# A nanobody against a bacterial coiled-coil protein

The starting design is a nanobody that lies across two helical stretches of its target, a coiled coil domain-containing protein from Pseudomonadota.

Target sequence: MILKEELHELGEELKRARDELRVEMHLAKAEIRDDWEELERQWQRFSQQLKRKGHEAAEAGEDVGGALAALGHELKKGYQRIRDTK

Starting design: QVQLQESGGGLVQAGGSLRLSCTYSGQTSSVHAAGWFRQAPGKERETVATIRWIGGKAQYADAVKGRFTISRDNAKDTVYLEMNSLKPEDTAVYYCASSSYYSSPSNPDNWGQGTQVTVSS

Structure prediction before any mutation:
Amino acid sequence: MILKEELHELGEELKRARDELRVEMHLAKAEIRDDWEELERQWQRFSQQLKRKGHEAAEAGEDVGGALAALGHELKKGYQRIRDTK
Amino acid sequence: QVQLQESGGGLVQAGGSLRLSCTYSGQTSSVHAAGWFRQAPGKERETVATIRWIGGKAQYADAVKGRFTISRDNAKDTVYLEMNSLKPEDTAVYYCASSSYYSSPSNPDNWGQGTQVTVSS
């Protein structure tokens, strides 16, 4: 069960990880940049859903928050993989 | 080091189905892509299917398109090969493999021990 505060904290953690890695991507080899672009698509989906949930999701059920948390945790794993290539 | 363990091989009649599994352990965060390869007696090992760890994009050899499906379980470090409409020419030892960003999906740098698939007519 995901509390609203935990989902917001996950979003902030992901944004920090993204910002740190993004500055290095111009030096990354093509295969790493391709995976980065996929992670950028995942981030866009996550952040858009997080913003929508912020506007409407005061009433959203815990199941909807759980799906978003799962997307966020998958994105976190992806950032760790890119970080580990260095 | 990444450790790979295959399971699910066996004997099946032509037209039948099998599901192979590969469990990845150890430093799985270094995996860029996973795949299944096969080697029939007297032939070179060939790519069957590959899947990108991030995003799950799959590629297939022409001989298996439409019959085989590679997938990855996001909650586990496990990759599957669903094999349908099996033919005698699918008979081979099937290997799971992984590649880092410093190799390619078609030339992986970690291999399992292999599992025999035999398709009888």

All structures and binding changes here are predicted, not measured. Numbering is sequential along each chain and follows no antibody scheme.

On one stretch, the target's Asp35 forms a salt bridge with binder Arg52 and a hydrogen bond with binder Tyr101 in CDR3. On the other, the target's Arg81 meets binder Trp53 and the backbone of binder Thr28. Ile54, in the binder's CDR2, spans the two stretches, while the framework reaches target Glu74 and Lys77. Each mutant is made from and compared with the baseline, the best design so far.

## 1. I54L + Y101I + Y102N

Mutant I54L + Y101I + Y102N has greatly diminished predicted binding. In the baseline, binder Ile54 rests against target Leu39 and Ile82, and binder Tyr101 and Tyr102 hydrogen-bond to target Asp35 and the Thr85 backbone, respectively. The mutant reshapes the first side chain and removes both rings. It cannot be placed reliably on the target, so its contacts are unknown.

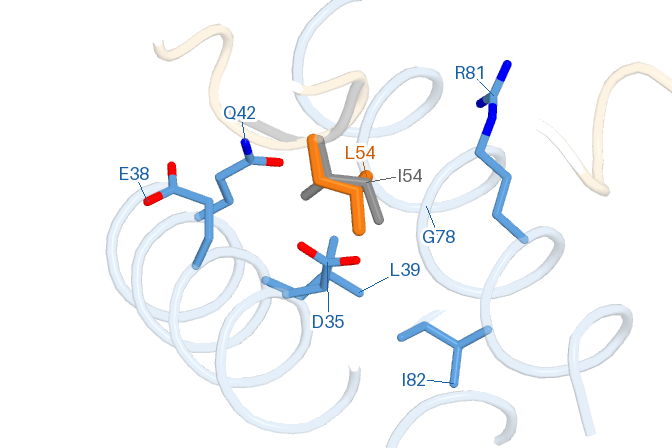
I54L beside target Leu39, Arg81 and Ile82, with the old side chain gray, the new one orange and the target blue. Throughout, dashed lines are the polar contacts of just the one model drawn; the description keeps to bonds found in a majority of the models.

## 2. H32K + A33V + Y102K

When H32K + A33V + Y102K is applied, binding is predicted to strengthen. Binder His32 simply touches target Glu31, whereas the positively charged Lys32 forms a salt bridge with it, a plausible source of the gain. Binder Val33 and Lys102 make no lasting contact. Elsewhere, the binder's Val31 backbone bonds to target Arg81 and binder Asp77 pairs with target Lys77, though binder Tyr101 loses its backbone bond to target Lys29. All three mutations enter the baseline.

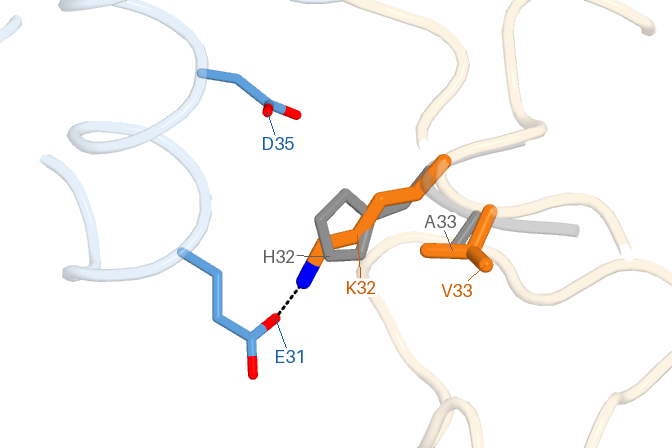
H32K and A33V with target Glu31 and Asp35.

## 3. W53L + G55R + Y101P

If W53L + G55R + Y101P is applied, binding is expected to go down sharply. Binder Leu53 still meets target Arg81, and binder Arg55 adds a salt bridge to target Asp35. Proline at binder position 101, however, keeps only target Thr85, giving up Ile32 and Asp35. The added charge pair apparently cannot offset the losses.

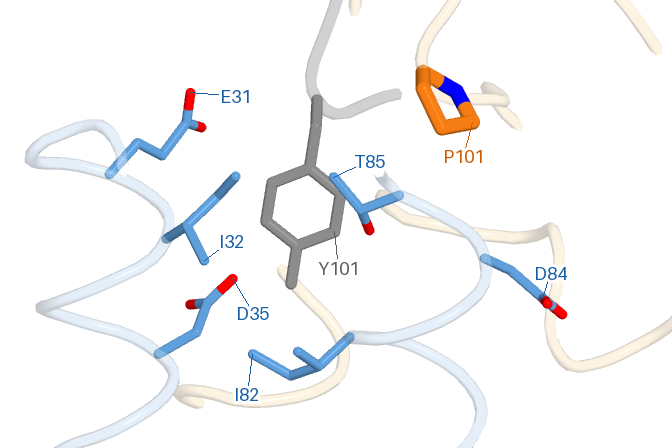
Y101P with target Ile32, Asp35 and Thr85.

## 4. I54D + Y101F

Provided I54D + Y101F is present, the binder's modelled hold loosens. Binder Asp54 makes no stable contact, perhaps because a carboxylate suits neither the target's hydrophobic Leu39 nor its acidic Asp35 and Glu38. The pose changes, and binder Phe101, lacking the tyrosine hydroxyl, takes over much of the patch that Ile54 occupied.

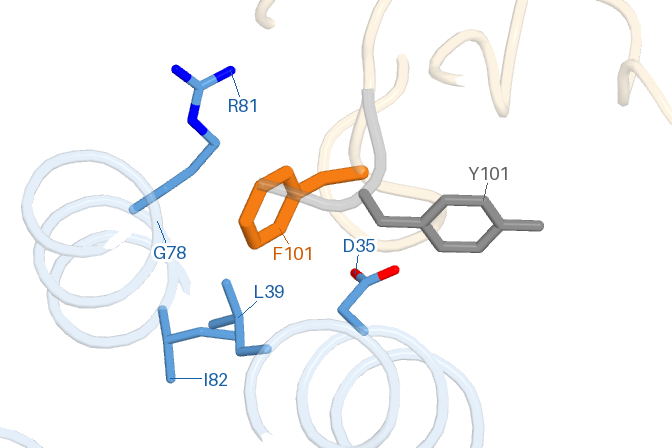
Y101F with target Asp35, Leu39, Arg81 and Ile82, the old binder laid onto the new pose.

## 5. S29K + V31L

Mutant S29K + V31L leaves predicted binding roughly preserved. Binder position 29 trades its contacts with target Arg81 and Asp84 for contact with Gln80, suggesting that the serine's hydrogen bond to Asp84 is dispensable. Binder Leu31 keeps the backbone bond to target Arg81. Neither mutation is carried forward.

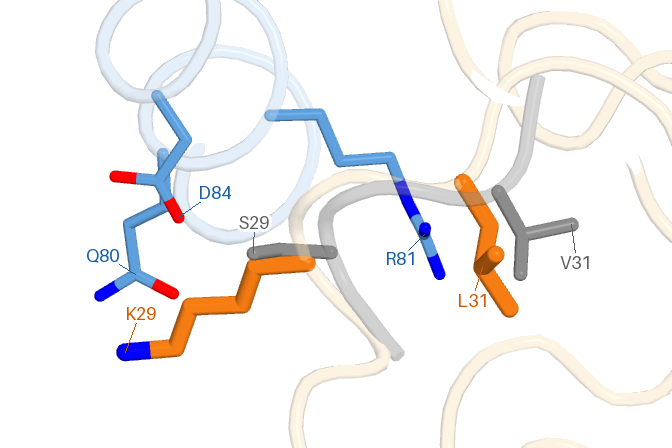
S29K and V31L with target Gln80, Arg81 and Asp84.

## 6. T28G + S29N + W53S

When T28G + S29N + W53S is applied, computed binding weakens. Binder Gly28 loses the backbone bond to target Arg81, and binder Asn29 bonds to target Gln80 instead of Asp84. Binder Ser53 still touches target Arg81, but offers much less surface than a tryptophan ring. Any of these could contribute.

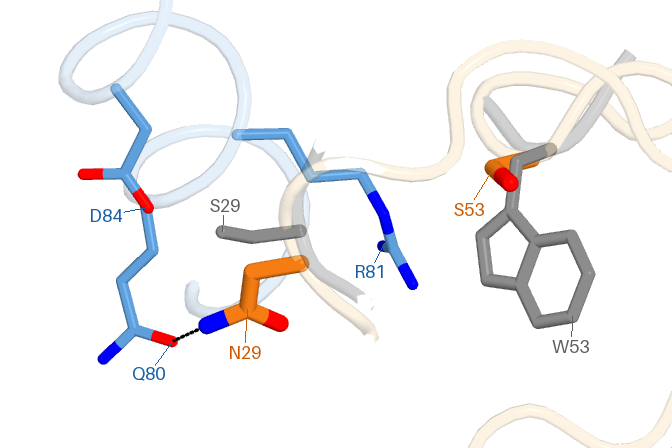
S29N and W53S with target Gln80, Arg81 and Asp84.

## 7. W53D + G55Q

If W53D + G55Q is applied, predicted binding falls steeply, and no dependable pose emerges. The binder loses the aromatic ring that lay against target Arg81. Glutamine also adds bulk where binder Gly55 only grazed target Glu38 and Gln42, though crowding there is just a possibility.

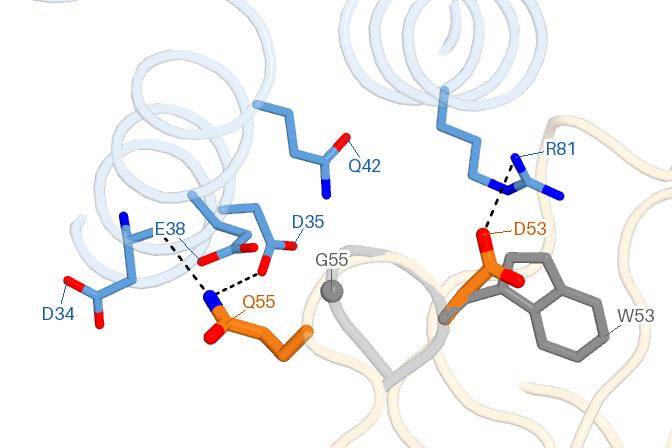
G55Q and W53D with target Asp35, Glu38, Gln42 and Arg81.

## 8. T28S + I54L

Provided T28S + I54L is present, the binder's hold is expected to loosen greatly. Binder Leu54 keeps target Asp35, Leu39 and Arg81 but loses Glu38, Gly78 and Ile82. Binder Ser28 loses the backbone bond to target Arg81. Both mutations look conservative, yet each removes a branch next to the backbone, so shape may matter as much as polarity here.

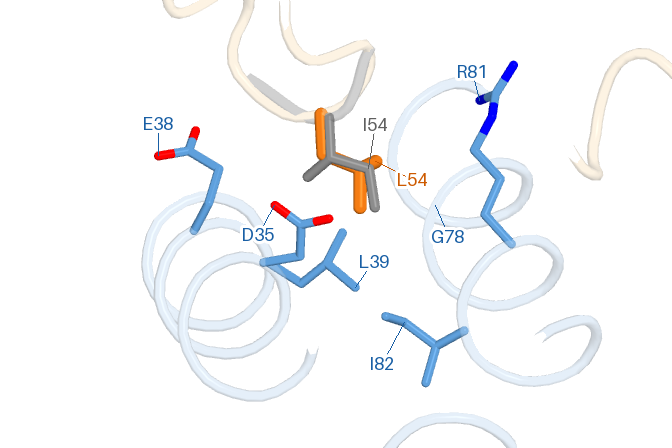
I54L with target Glu38, Leu39, Gly78 and Ile82.

## 9. T28I + S29G + Y101R

Mutant T28I + S29G + Y101R shows severely diminished computed binding. Binder Ile28 retains the backbone bond to target Arg81, while binder Gly29 exchanges the serine's contacts for a backbone bond to target Thr85. Binder Arg101 finds no steady partner, despite the target's acidic residues. Losing the tyrosine's fit against target Ile32, Asp35 and Thr85 is a likely cost.

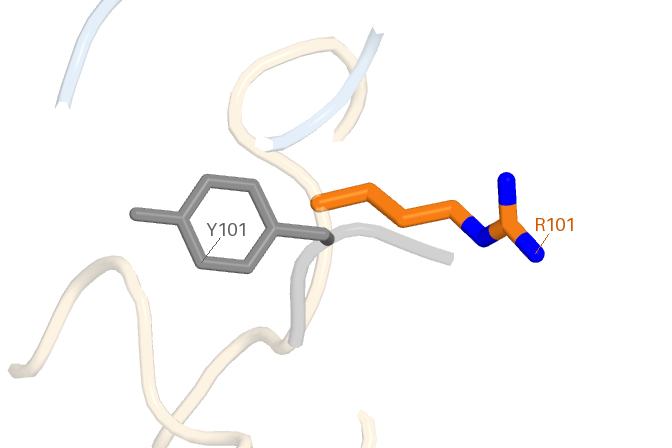
Y101R, with the old binder laid onto the new pose and no target residue close enough to draw.

## 10. S29N + R52K + Y101R

When S29N + R52K + Y101R is applied, binding is predicted to weaken greatly. Binder Lys52 preserves the salt bridge to target Asp35, but binder Arg101 reaches only target Thr85, and binder Asn29 lacks the bond to target Asp84. Positive charge again seems a poor substitute for the tyrosine.

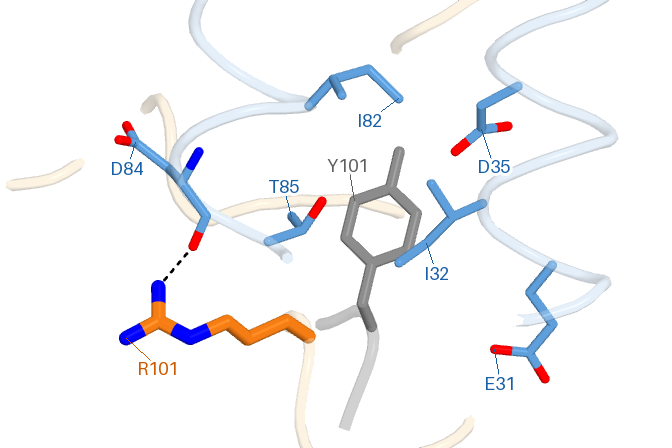
Y101R with target Ile32, Asp35 and Thr85.

## 11. S29D + W53L + I54L

If S29D + W53L + I54L is applied, modelled binding goes far down. The pose is too uncertain for contacts to explain the result. Each leucine has already appeared in a much poorer mutant, which casts suspicion on disturbing the binder's Trp53 and Ile54 around target Arg81.

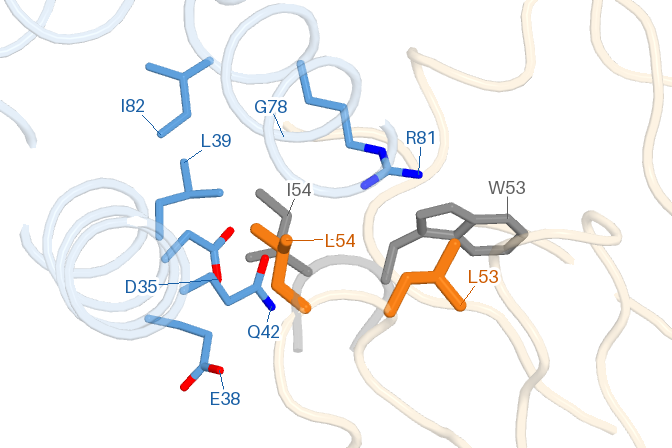
I54L and W53L with target Leu39, Arg81 and Ile82.

## 12. S29D + K32R + I54R

Provided S29D + K32R + I54R is present, the predicted hold loosens drastically, again without a trustworthy pose. Binder Arg32 keeps the charge that paired with target Glu31. Binder Arg54 is the bigger chemical change, putting a long, charged chain where isoleucine fitted against target Leu39 and Ile82, though its share of the loss is unknown.

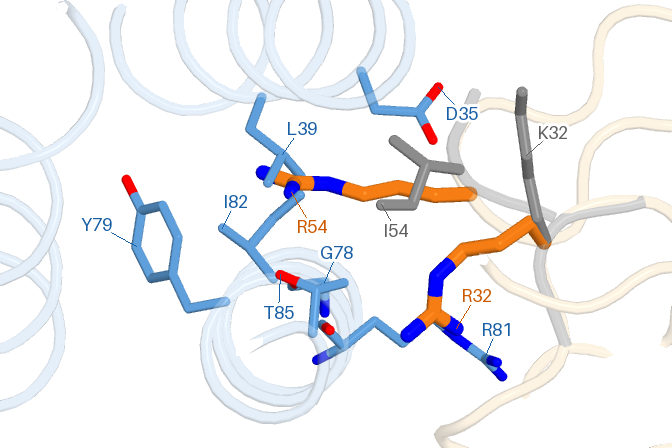
I54R and K32R with target Asp35, Leu39, Arg81 and Ile82, the mutant laid onto the baseline pose.

## 13. S29D + V31A

Mutant S29D + V31A has enhanced predicted binding. Binder Asp29 leaves target Arg81 and Asp84 for Gln80, and the smaller binder Ala31 keeps the backbone bond to target Arg81. Binder Lys32 now lies along target Arg81 and bonds to the Asp84 backbone. Binder Arg52 gains contact with target Glu31, while binder Ile54 loses target Ile82. The benefit may come from this resettling of the loops. Both mutations join the baseline.

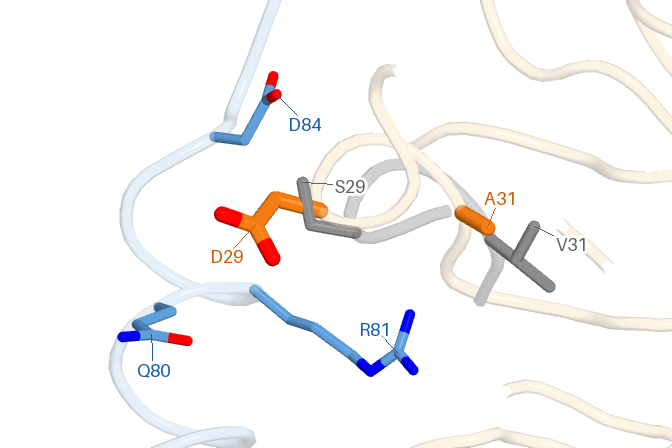
S29D and V31A with target Gln80, Arg81 and Asp84.

## 14. A31L + R52N

When A31L + R52N is applied, binding is expected to weaken sharply. The binder's short, neutral Asn52 cannot keep the arginine's salt bridges to target Glu31 and Asp35. Binder Leu31 loses the backbone bond to target Arg81, and binder Lys32 shifts to target Asp35. Leu31 was tolerated in mutant 5, which points toward R52N, although the background differs.

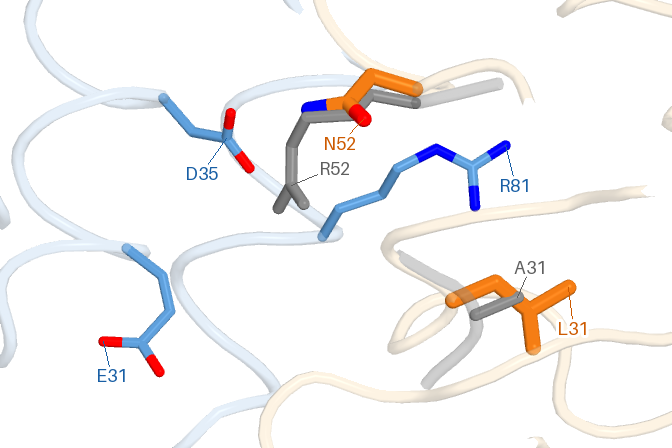
R52N and A31L with target Glu31, Asp35 and Arg81.

## 15. D29S + Y101L + K102E

If D29S + Y101L + K102E is applied, computed binding goes down. Binder Ser29 regains its bond to target Asp84, but binder Leu101 holds none of the tyrosine's contacts, and binder Glu102 gives up the lysine's contact with target Lys86. Hydrophobicity alone appears insufficient at position 101.

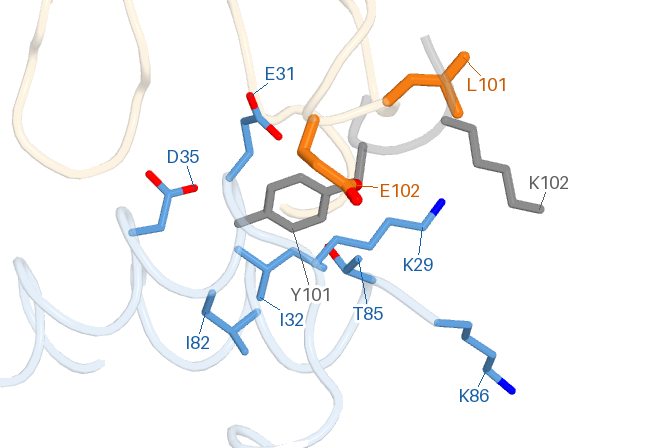
Y101L and K102E with target Lys29, Ile32, Asp35 and Lys86.

## 16. D29S + K32Y + Y101P

Provided D29S + K32Y + Y101P is present, the modelled hold becomes much looser. Binder Tyr32 lies against target Asp35, Arg81 and Thr85 but lacks the lysine's bond to the Asp84 backbone. Binder Pro101 again keeps only target Thr85, and binder Arg52 loses target Glu31. A ring added in CDR1 does not seem to replace the one removed from CDR3.

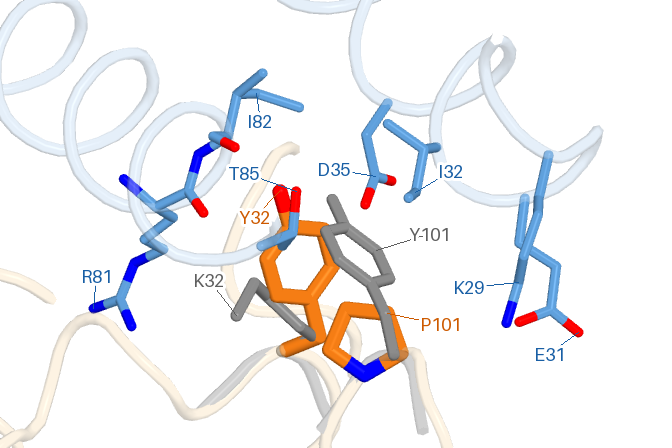
Y101P and K32Y with target Ile32, Asp35, Arg81 and Thr85.

## 17. D29T + S30G + Y101Q

Mutant D29T + S30G + Y101Q has diminished predicted binding. Binder Gln101 still touches target Ile32 and Thr85 but does not bond to Asp35. Binder Thr29 gains a hydrogen bond to target Asp84, while binder Gly30 and Lys32 lose theirs. Glutamine appears to fill only part of the tyrosine's role.

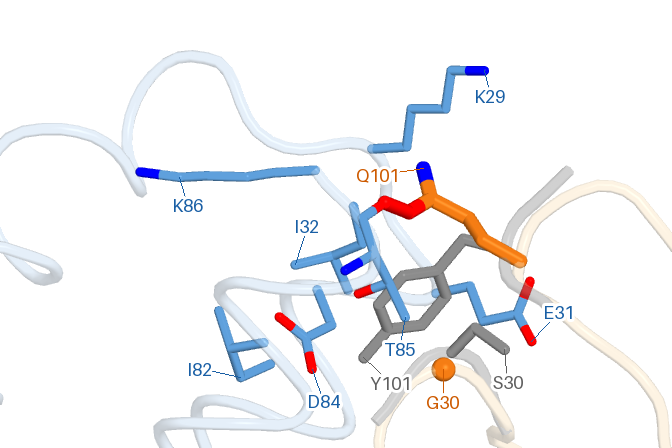
Y101Q and S30G with target Ile32, Asp84 and Thr85.

## 18. S30T + W53G

When S30T + W53G is applied, binding is predicted to weaken greatly. Binder Thr30 makes broader contact around target Gln80 and Asp84, and binder Asp29 gains a salt bridge to target Arg81. Yet binder Gly53 hardly reaches that arginine, and binder Thr28 and Lys32 lose their hold on it. The new polar contacts probably cannot compensate for the missing ring.

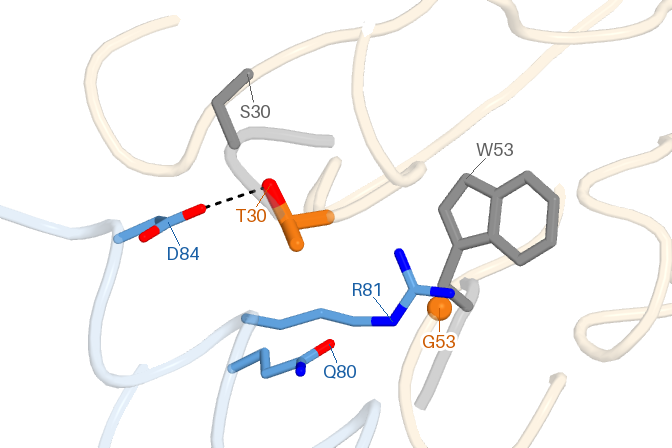
S30T and W53G with target Gln80, Arg81 and Asp84, the old binder laid onto the new pose.

## The final design and what the target favors

The best design is mutant 13, which carries S29D + V31A + H32K + A33V + Y102K relative to the start. Its predicted binding is far better than the starting design's, and its interface is modelled with confidence.

Final design: QVQLQESGGGLVQAGGSLRLSCTYSGQTDSAKVAGWFRQAPGKERETVATIRWIGGKAQYADAVKGRFTISRDNAKDTVYLEMNSLKPEDTAVYYCASSSYKSSPSNPDNWGQGTQVTVSS

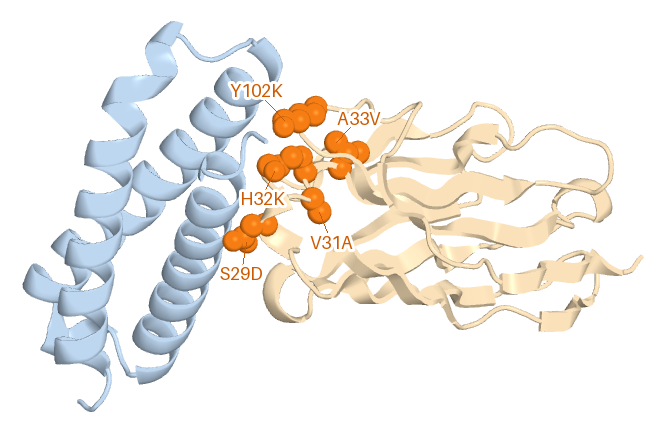
The final complex, with the target pale blue, the binder pale orange and the side chains that differ from the start as orange spheres.

The predictions favor keeping the binder's core. That means tryptophan at 53 to cover target Arg81, isoleucine at 54 to fit between the helices at target Leu39 and Gly78, and tyrosine at 101 to rest on target Ile32 and Thr85 while bonding to Asp35. They also favor a positive side chain at 52, where arginine pairs with target Glu31 and Asp35. Every mutant altering these positions fares worse, though none alters one alone. The binder's framework residues Arg72, Asn74 and Asp77 add polar support at target Glu74, Lys77 and Arg81.

CDR1 appears more adjustable. The favored binder combination is Asp29, a small Ala31 and Lys32, with the loop's backbone bonds to target Arg81 and Asp84 intact. The predictions argue against shrinking position 53, placing a charge or even leucine at 54, and trading the tyrosine at 101 for new contacts elsewhere.